A helical minibinder against the peptidase HycI

The surface that this binder covers on HycI, a hydrogenase maturation peptidase from unclassified Candidatus Latescibacteria, combines helices bearing hydrophobic and charged side chains with neighbouring loops. The binder, 83 residues long, lays two helices across it. All structures and binding effects described here are model predictions, and experiments might show something different.

Target sequence: MKFIRQVGLKMLEEVSGLLKKRLKGKRFGLIGVGNSFRMDDGAGPRLIELLAGKVSFPLVDASEVPENYSSWIIKKALDVVIFVDAVGFDGEPGEVRFIPIDDLMVSASSTHRLSLHFMIKYMKQQWSGEAILIGIQPARTDLENELSPAVGESVKRLAKIFIEIDSRVQ

Starting binder: SLEEEAREIYEEMWRVMYPRFKKFEKLVELLDESEKNGTPVDKEEIDKLLEEAEELYEKYKKLYEKWKKVKEKIKKEKEKEEN

This is the structural model for those sequences.
């Protein structure tokens, strides 16, 4: 257990460092994607909930309809949009990674991932910014409101990372 | 029973979400075909499919609210039986 947590901490530190580098001097916003009614599939929306009122950059809880927010991204003049979603990449539960957008087609276990893939491809035809996907490896996605312990911990740590980024990038 | 009602609503939620998934499969195909063929995207067809997907999602949300109410009733009945 200690070694798994230590590896997870190093991975989140790498995510934090890469985010700070890629967001420096940029207009960015954060969009949580997922189904809050299906345990770990609610990780994105939960992150938005934890950040509400605590950061100065734009936040959206898109639920399962990220495709409805293309004009919001363009209207906000964002250089970078960051999506957070529960994505199975054969990692340990709660593991966090940057996910290549093209890999969303492979993980078609949820309808919102396919809609996110469409939205990003379609939006890029008229928007020149960068889309970043942060995936959190789910443990469970039953119909229930609670996150698993591992995913819940990762969401809390990501929230702290974004609060820190907000304080430095201002 | 309330459990049977919840199960029936959950099955209906799936019957709505599957067609929505198929619409997004088609939407991705349209983008891929446009790119491969070097032809403009058919914006009217995309907008129509997106509207249809939105209608299905609205139906899903209504079914979820019904399911949630039934699940709350089940929870309250179990709490009364335990007391």
């Amino acid at each position: 257990m200690k070694f798994i947590r230590q590896v997870g901490l190093k991975m989140l530190e790498e995510v934090s460092g890469l985010l700070k580098k890629r967001l420096k001097g940029k207009r960015f916003g954060l969009i949580g994607v997922g189904n809050s009614f299906r345990m770990d599939d609610g990780a994105g929306p939960r992150l938005i909930e934890l950040l509400a009122g605590k950061v100065s950059f734009p936040l959206v809880d898109a639920s399962e309809v990220p495709e409805n927010y293309s004009s919001w991204i363009i209207k906000k003049a964002l250089d970078v949009v960051i999506f957070v979603d529960a994505v199975g990449f054969d990692g340990e539960p709660g593991e966090v990674r940057f996910i290549p957008i093209d890999d969303l087609m492979v993980s078609a276990s949820s309808t919102h991932r396919l809609s996110l893939h469409f939205m990003i491809k379609y939006m890029k035809q008229q928007w020149s910014g960068e889309a970043i996907l942060i995936g959190i490896q789910p443990a469970r996605t039953d119909l229930e409101n609670e996150l698993s312990p591992a995913v819940g911990e990762s969401v809390k740590r990501l929230a702290k990372i974004f609060i820190e980024i907000d304080s430095r990038v201002q | 029973s309330l459990e049977e009602e919840a199960r029936e609503i959950y099955e209906e939620m799936w019957r709505v979400m599957y067609p929505r998934f198929k619409k997004f499969e088609k939407l991705v195909e349209l983008l891929d075909e446009s790119e491969k063929n070097g032809t403009p995207v058919d914006k009217e067809e995309i907008d129509k499919l997106l509207e249809e997907a939105e209608e299905l999602y609205e139906k899903y949300k209504k079914l979820y609210e019904k399911w949630k109410k039934v699940k709350e009733k089940i929870k309250k009945e179990k709490e009364k039986e335990e007391n």

At the outset, the binder's first helix sets Phe21, Phe24, Leu27, Val28 and Leu31 against a patch that includes the target's Leu114 and Phe118. Its second helix runs from the target's Tyr122 to the loop residues Phe37 and Leu143. Each mutant is made from the best design so far and compared with it.

Binding with Phe24 to Leu is predicted to worsen. The binder's ring lies against the target's Glu67, Leu114, Ser115 and Phe118, whereas leucine reaches only Glu67 and Leu114. The binder's Val28 also loses the target's Met105. The smaller side chain seems to underfill this site, and Phe24 stays.

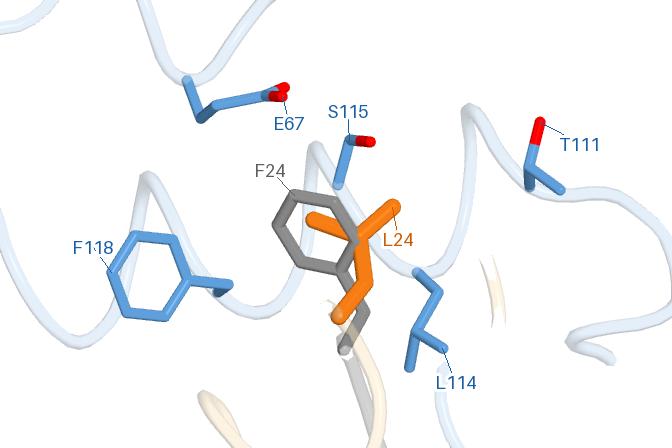
Phe24 to Leu beside the target's Glu67, Leu114, Ser115 and Phe118, with the old side chain gray, the new one orange and target residues blue. In every panel, a dashed line is a polar contact in that particular model; only those that persist from model to model count as bonds in the text.

As a result of Val28 to Ser, predicted affinity is lost. Valine nestles against the target's Met105, His117 and Phe118, while serine only grazes the last two, and the binder's Tyr60 loses its hydrogen bond to the target's Asn35. A small hydroxyl group is probably a poor substitute for branched hydrocarbon here, so valine is kept.

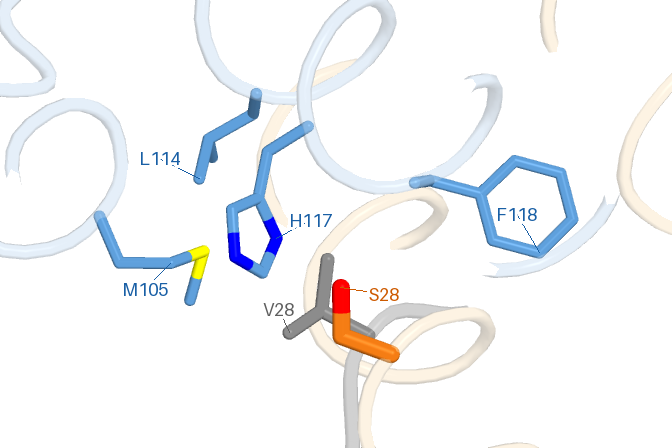
Val28 to Ser with the target's Met105, Leu114, His117 and Phe118.

Together, Met17 to Lys, Phe24 to Ala and Glu54 to Ser weaken modelled binding. Lys17 trades contact with the target's Thr111 for a salt bridge to Glu64. Ala24 retains only Leu114, and Ser54 escapes the like charge of Glu67 but gives up a hydrogen bond to Asn68. The binder's Arg20 also loses its salt bridge to Glu67, although Val28 and Leu50 gain some packing. Removing the ring is a plausible cause, but the effects cannot be separated, and none of these mutations is kept.

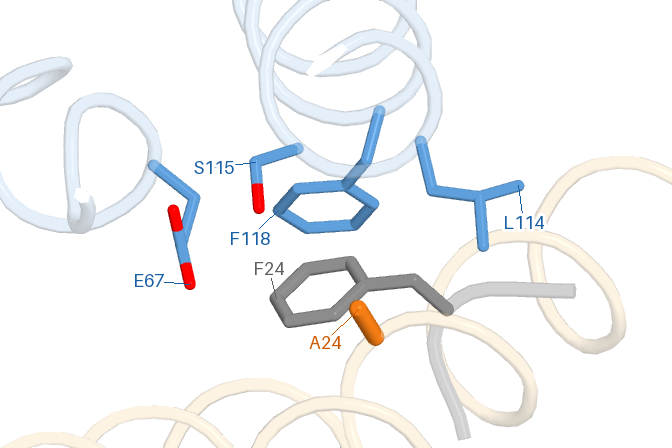
Phe24 to Ala with the target's Glu67, Leu114, Ser115 and Phe118.

Due to Phe24 to Leu, Leu27 to Lys and Leu50 to Tyr, the predicted interaction is severely undermined. All three original residues touch the target's Phe118. The mutant cannot be placed reliably, so its contacts are unknown. Shrinking one neighbour of that ring, charging another and enlarging a third may disrupt the cluster. The starting design remains the best so far.

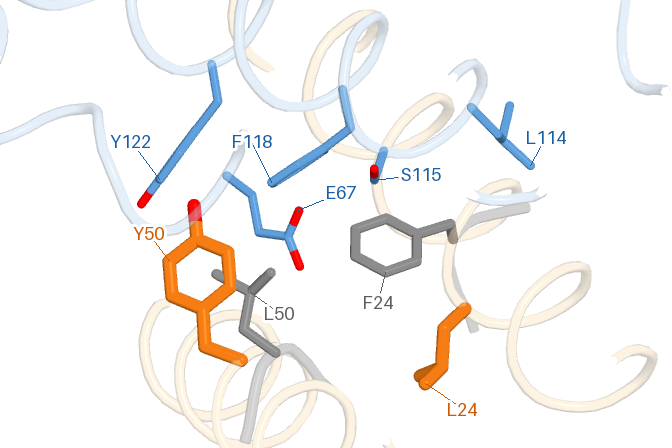
Phe24 to Leu and Leu50 to Tyr, laid onto the earlier design's pose, near the target's Leu114, Phe118 and Tyr122.

According to the structural model, Glu54 to Gln increases binding. The binder's glutamate forms a hydrogen bond to the target's Asn68 but sits close to the equally negative Glu67. Glutamine keeps the bond without the charge, which presumably relieves repulsion; the earlier serine also shed the charge but lost the bond. This mutant becomes the best design so far.

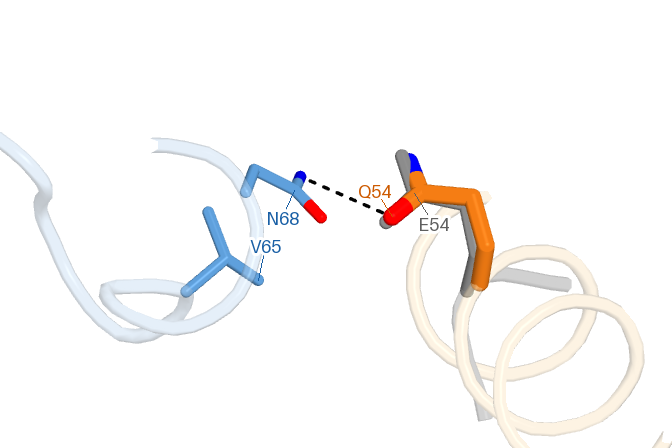
Glu54 to Gln with the target's Val65 and Asn68.

The computed effect of Met17 to Asp on binding is favorable. In the Gln54 design, methionine only brushes the target's Glu64 and Thr111. Aspartate forms a hydrogen bond to Thr111, and the binder's Phe21 gains contact with the target's Ser110. A short polar group appears to fit here better than a long, loosely engaged chain. Asp17 is carried forward.

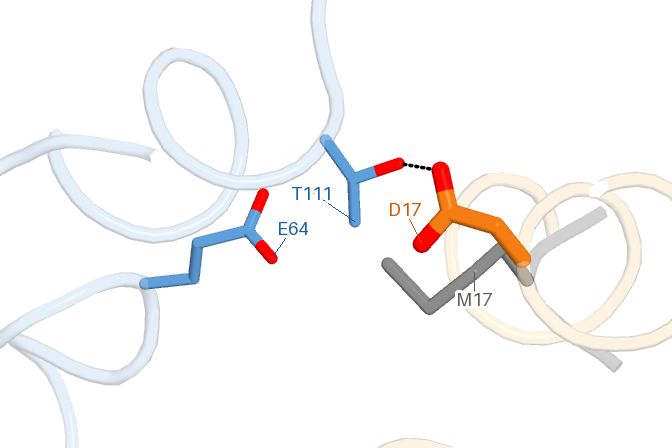
Met17 to Asp with the target's Glu64 and Thr111.

Binding with Tyr10 to Phe, Lys43 to Ala and Ile46 to Asn is predicted to worsen sharply. Phe10 keeps the contact with the target's Leu143 and adds Arg38, while Ala43 loses a marginal contact with Tyr122. Ile46 rests against Tyr122, but asparagine merely skims it and Phe118. A polar amide beside these rings may be costly, though this mutant cannot single it out. It is set aside.

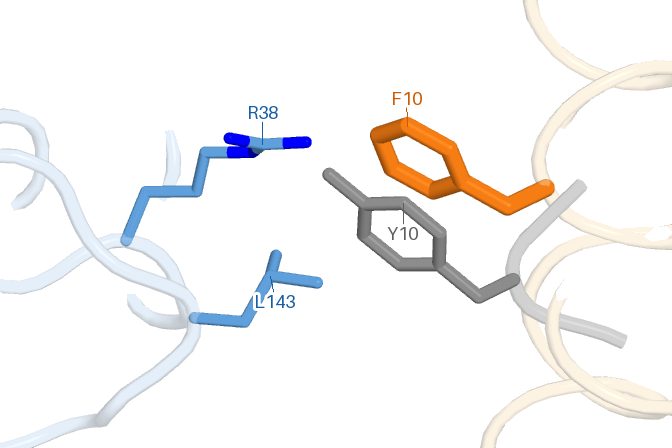
Tyr10 to Phe with the target's Arg38 and Leu143.

As a result of Phe21 to Leu, Leu50 to Val and Tyr64 to Phe, affinity is expected to fall. Leu21 holds the target's Thr111 and Leu114 but lets go of Ser110. Val50 still meets Phe118, as the binder's Ile46 now does too, and Phe64 still meets Phe37. With so much preserved, the contacts explain little, and the mutations are dropped.

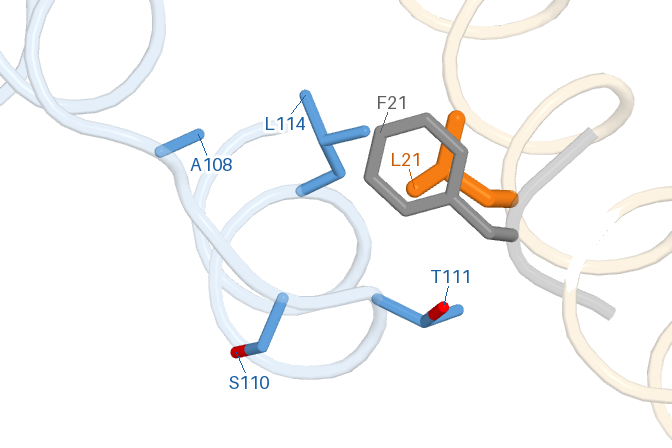
Phe21 to Leu with the target's Ala108, Ser110, Thr111 and Leu114.

The combination of Leu27 to Lys, Leu31 to Lys and Tyr60 to Leu greatly weakens predicted binding. Both leucines originally cover the target's Phe118, with Leu31 also touching Lys121 and Tyr122, while Tyr60 bonds to Asn35 and lies against Phe37. No dependable bound arrangement emerges for the mutant, which is discarded. Placing lysines on a hydrophobic patch, next to a target lysine, is a likely problem.

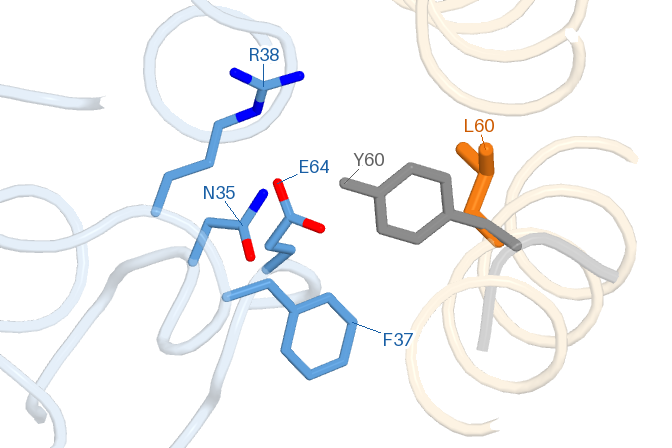
Tyr60 to Leu, laid onto the earlier design's pose, with the target's Asn35, Phe37, Arg38 and Glu64.

With Lys80 to Ala, the modelled interaction is essentially undisturbed. The position lies near the end of the binder's second helix, and neither residue makes lasting contact with the target. Lys80 stays.

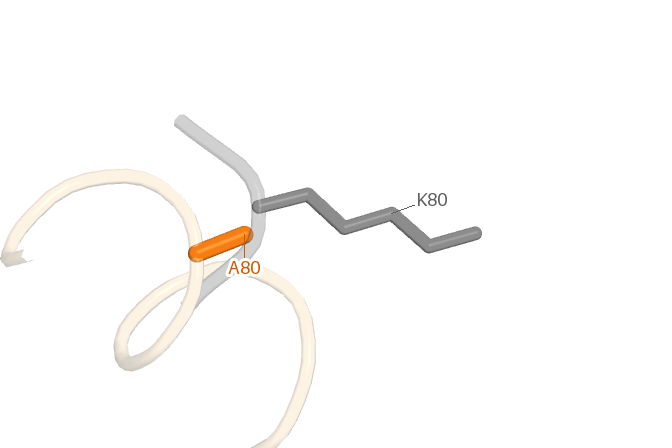
Lys80 to Ala, with the old binder laid onto the new pose and no target residue near enough to draw.

According to the model, Tyr60 to Ile, Tyr64 to Gln and Lys71 to Arg together increase binding. Ile60 gives up the tyrosine's contacts with the target's Asn35 and Phe37. Gln64 keeps contact with Phe37 and adds a hydrogen bond to the target's Glu64, and the binder's Trp67 now reaches Phe37 too. Arg71 forms a salt bridge to the target's Glu144, where lysine had no stable partner. The new contacts seem to outweigh the losses, although the credit belongs to the set. All three enter the best design so far.

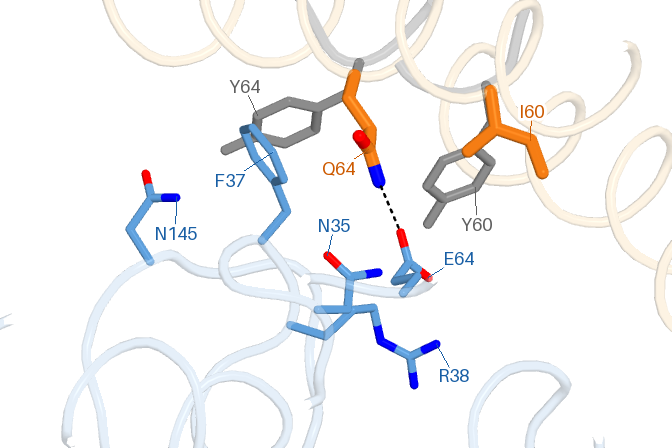
Tyr64 to Gln and Tyr60 to Ile with the target's Asn35, Phe37, Arg38, Glu64 and Asn145.

The predicted effect of Asp17 to Asn is detrimental. Asparagine still bonds to the target's Thr111, but the binder's Phe21 loses Ser110. The hydrogen bond alone therefore seems not to account for aspartate's advantage; its charge or exact geometry may matter. Asp17 is retained.

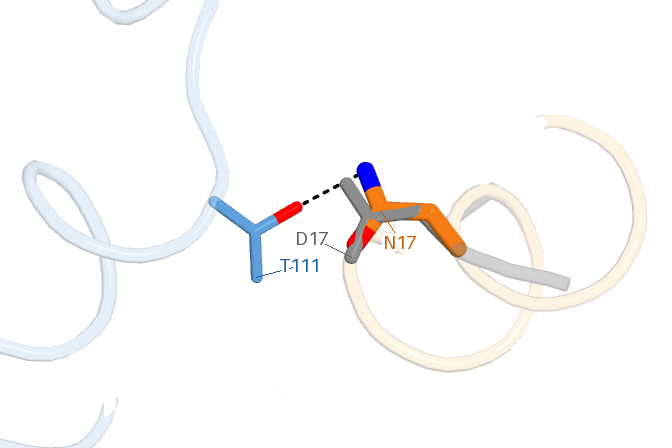
Asp17 to Asn with the target's Thr111.

Binding with Trp14 to His is predicted to hold. Either ring makes only glancing contact with the target's Arg38, so ring size apparently matters little here. Trp14 remains.

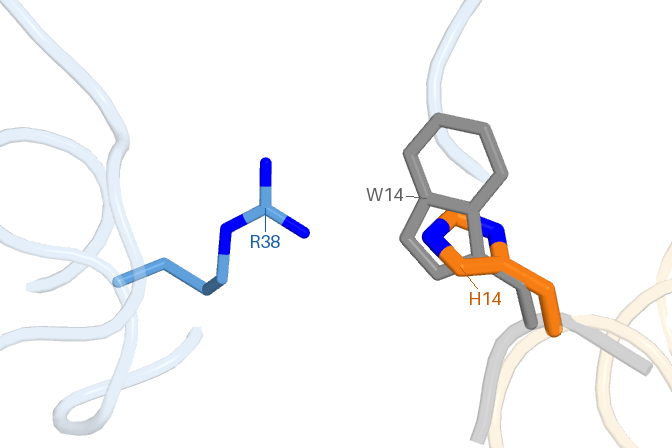
Trp14 to His with the target's Arg38.

As a result of Lys43 to Ala alone, computed affinity is neither clearly gained nor lost. Both residues sit at the fringe of the target's Tyr122, and lysine is kept. This suggests that the earlier large loss involving Ala43 came from the accompanying mutations at positions 10 and 46.

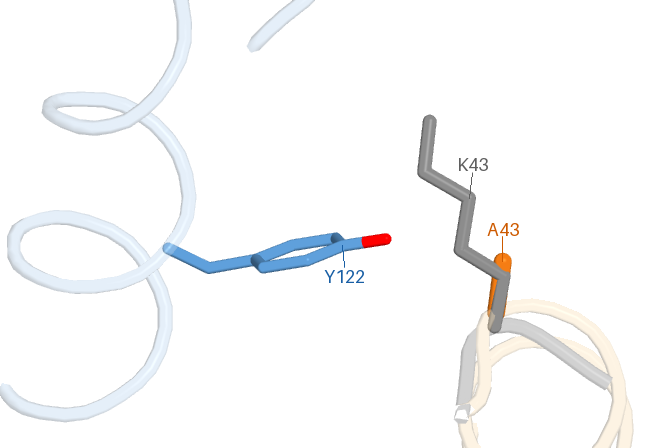
Lys43 to Ala with the target's Tyr122.

Val41 to Ile leaves predicted binding about unchanged. From the binder's loop, isoleucine settles against the target's Tyr122 and Gln125, which valine only grazes. Extra contact at this edge brings no evident benefit, and the mutation is not adopted.

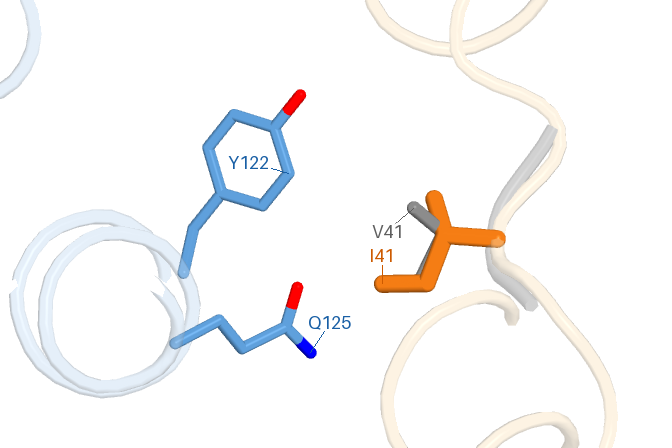
Val41 to Ile with the target's Tyr122 and Gln125.

The best design overall carries Met17 to Asp, Glu54 to Gln, Tyr60 to Ile, Tyr64 to Gln and Lys71 to Arg. It is predicted to bind far better than the starting design, with a confidently modelled interface.

Final binder: SLEEEAREIYEEMWRVDYPRFKKFEKLVELLDESEKNGTPVDKEEIDKLLEEAQELYEKIKKLQEKWKKVREKIKKEKEKEEN

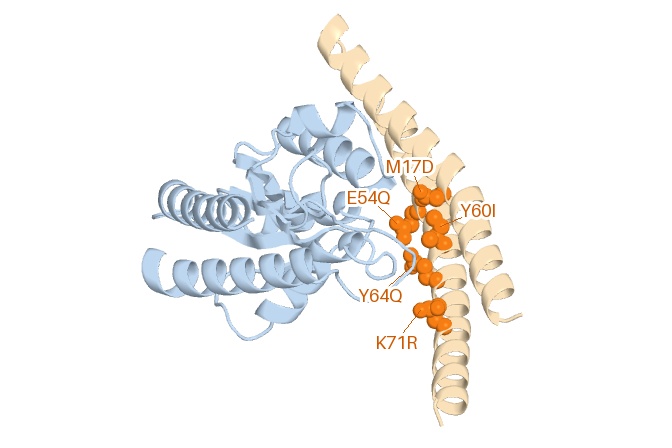
The whole final complex, with the target pale blue, the binder pale orange and side chains that differ from the start as orange spheres.

The predictions favor a binder that keeps the target's Leu114, Phe118 and Tyr122 covered with hydrophobic side chains. Phenylalanine at binder position 24 and valine at 28 have the most direct support; Phe21, Leu27, Leu31, Ile46 and Leu50 complete the patch but were changed only in combinations. Smaller, polar or charged replacements in this region are best avoided.

Around the patch, the predictions favor matched polar groups: aspartate rather than asparagine at 17 for the target's Thr111, and glutamine at 54 for Asn68, avoiding a negative charge beside Glu67. Gln64 and Arg71, introduced together with Ile60, suit the target's Glu64 and Glu144. Throughout the improvements, the binder's Arg20 pairs with the target's Glu67 at both start and finish, as Asp32 and Glu35 do with Lys121. The changes tried at peripheral positions 14, 41, 43 and 80 make little predicted difference on their own.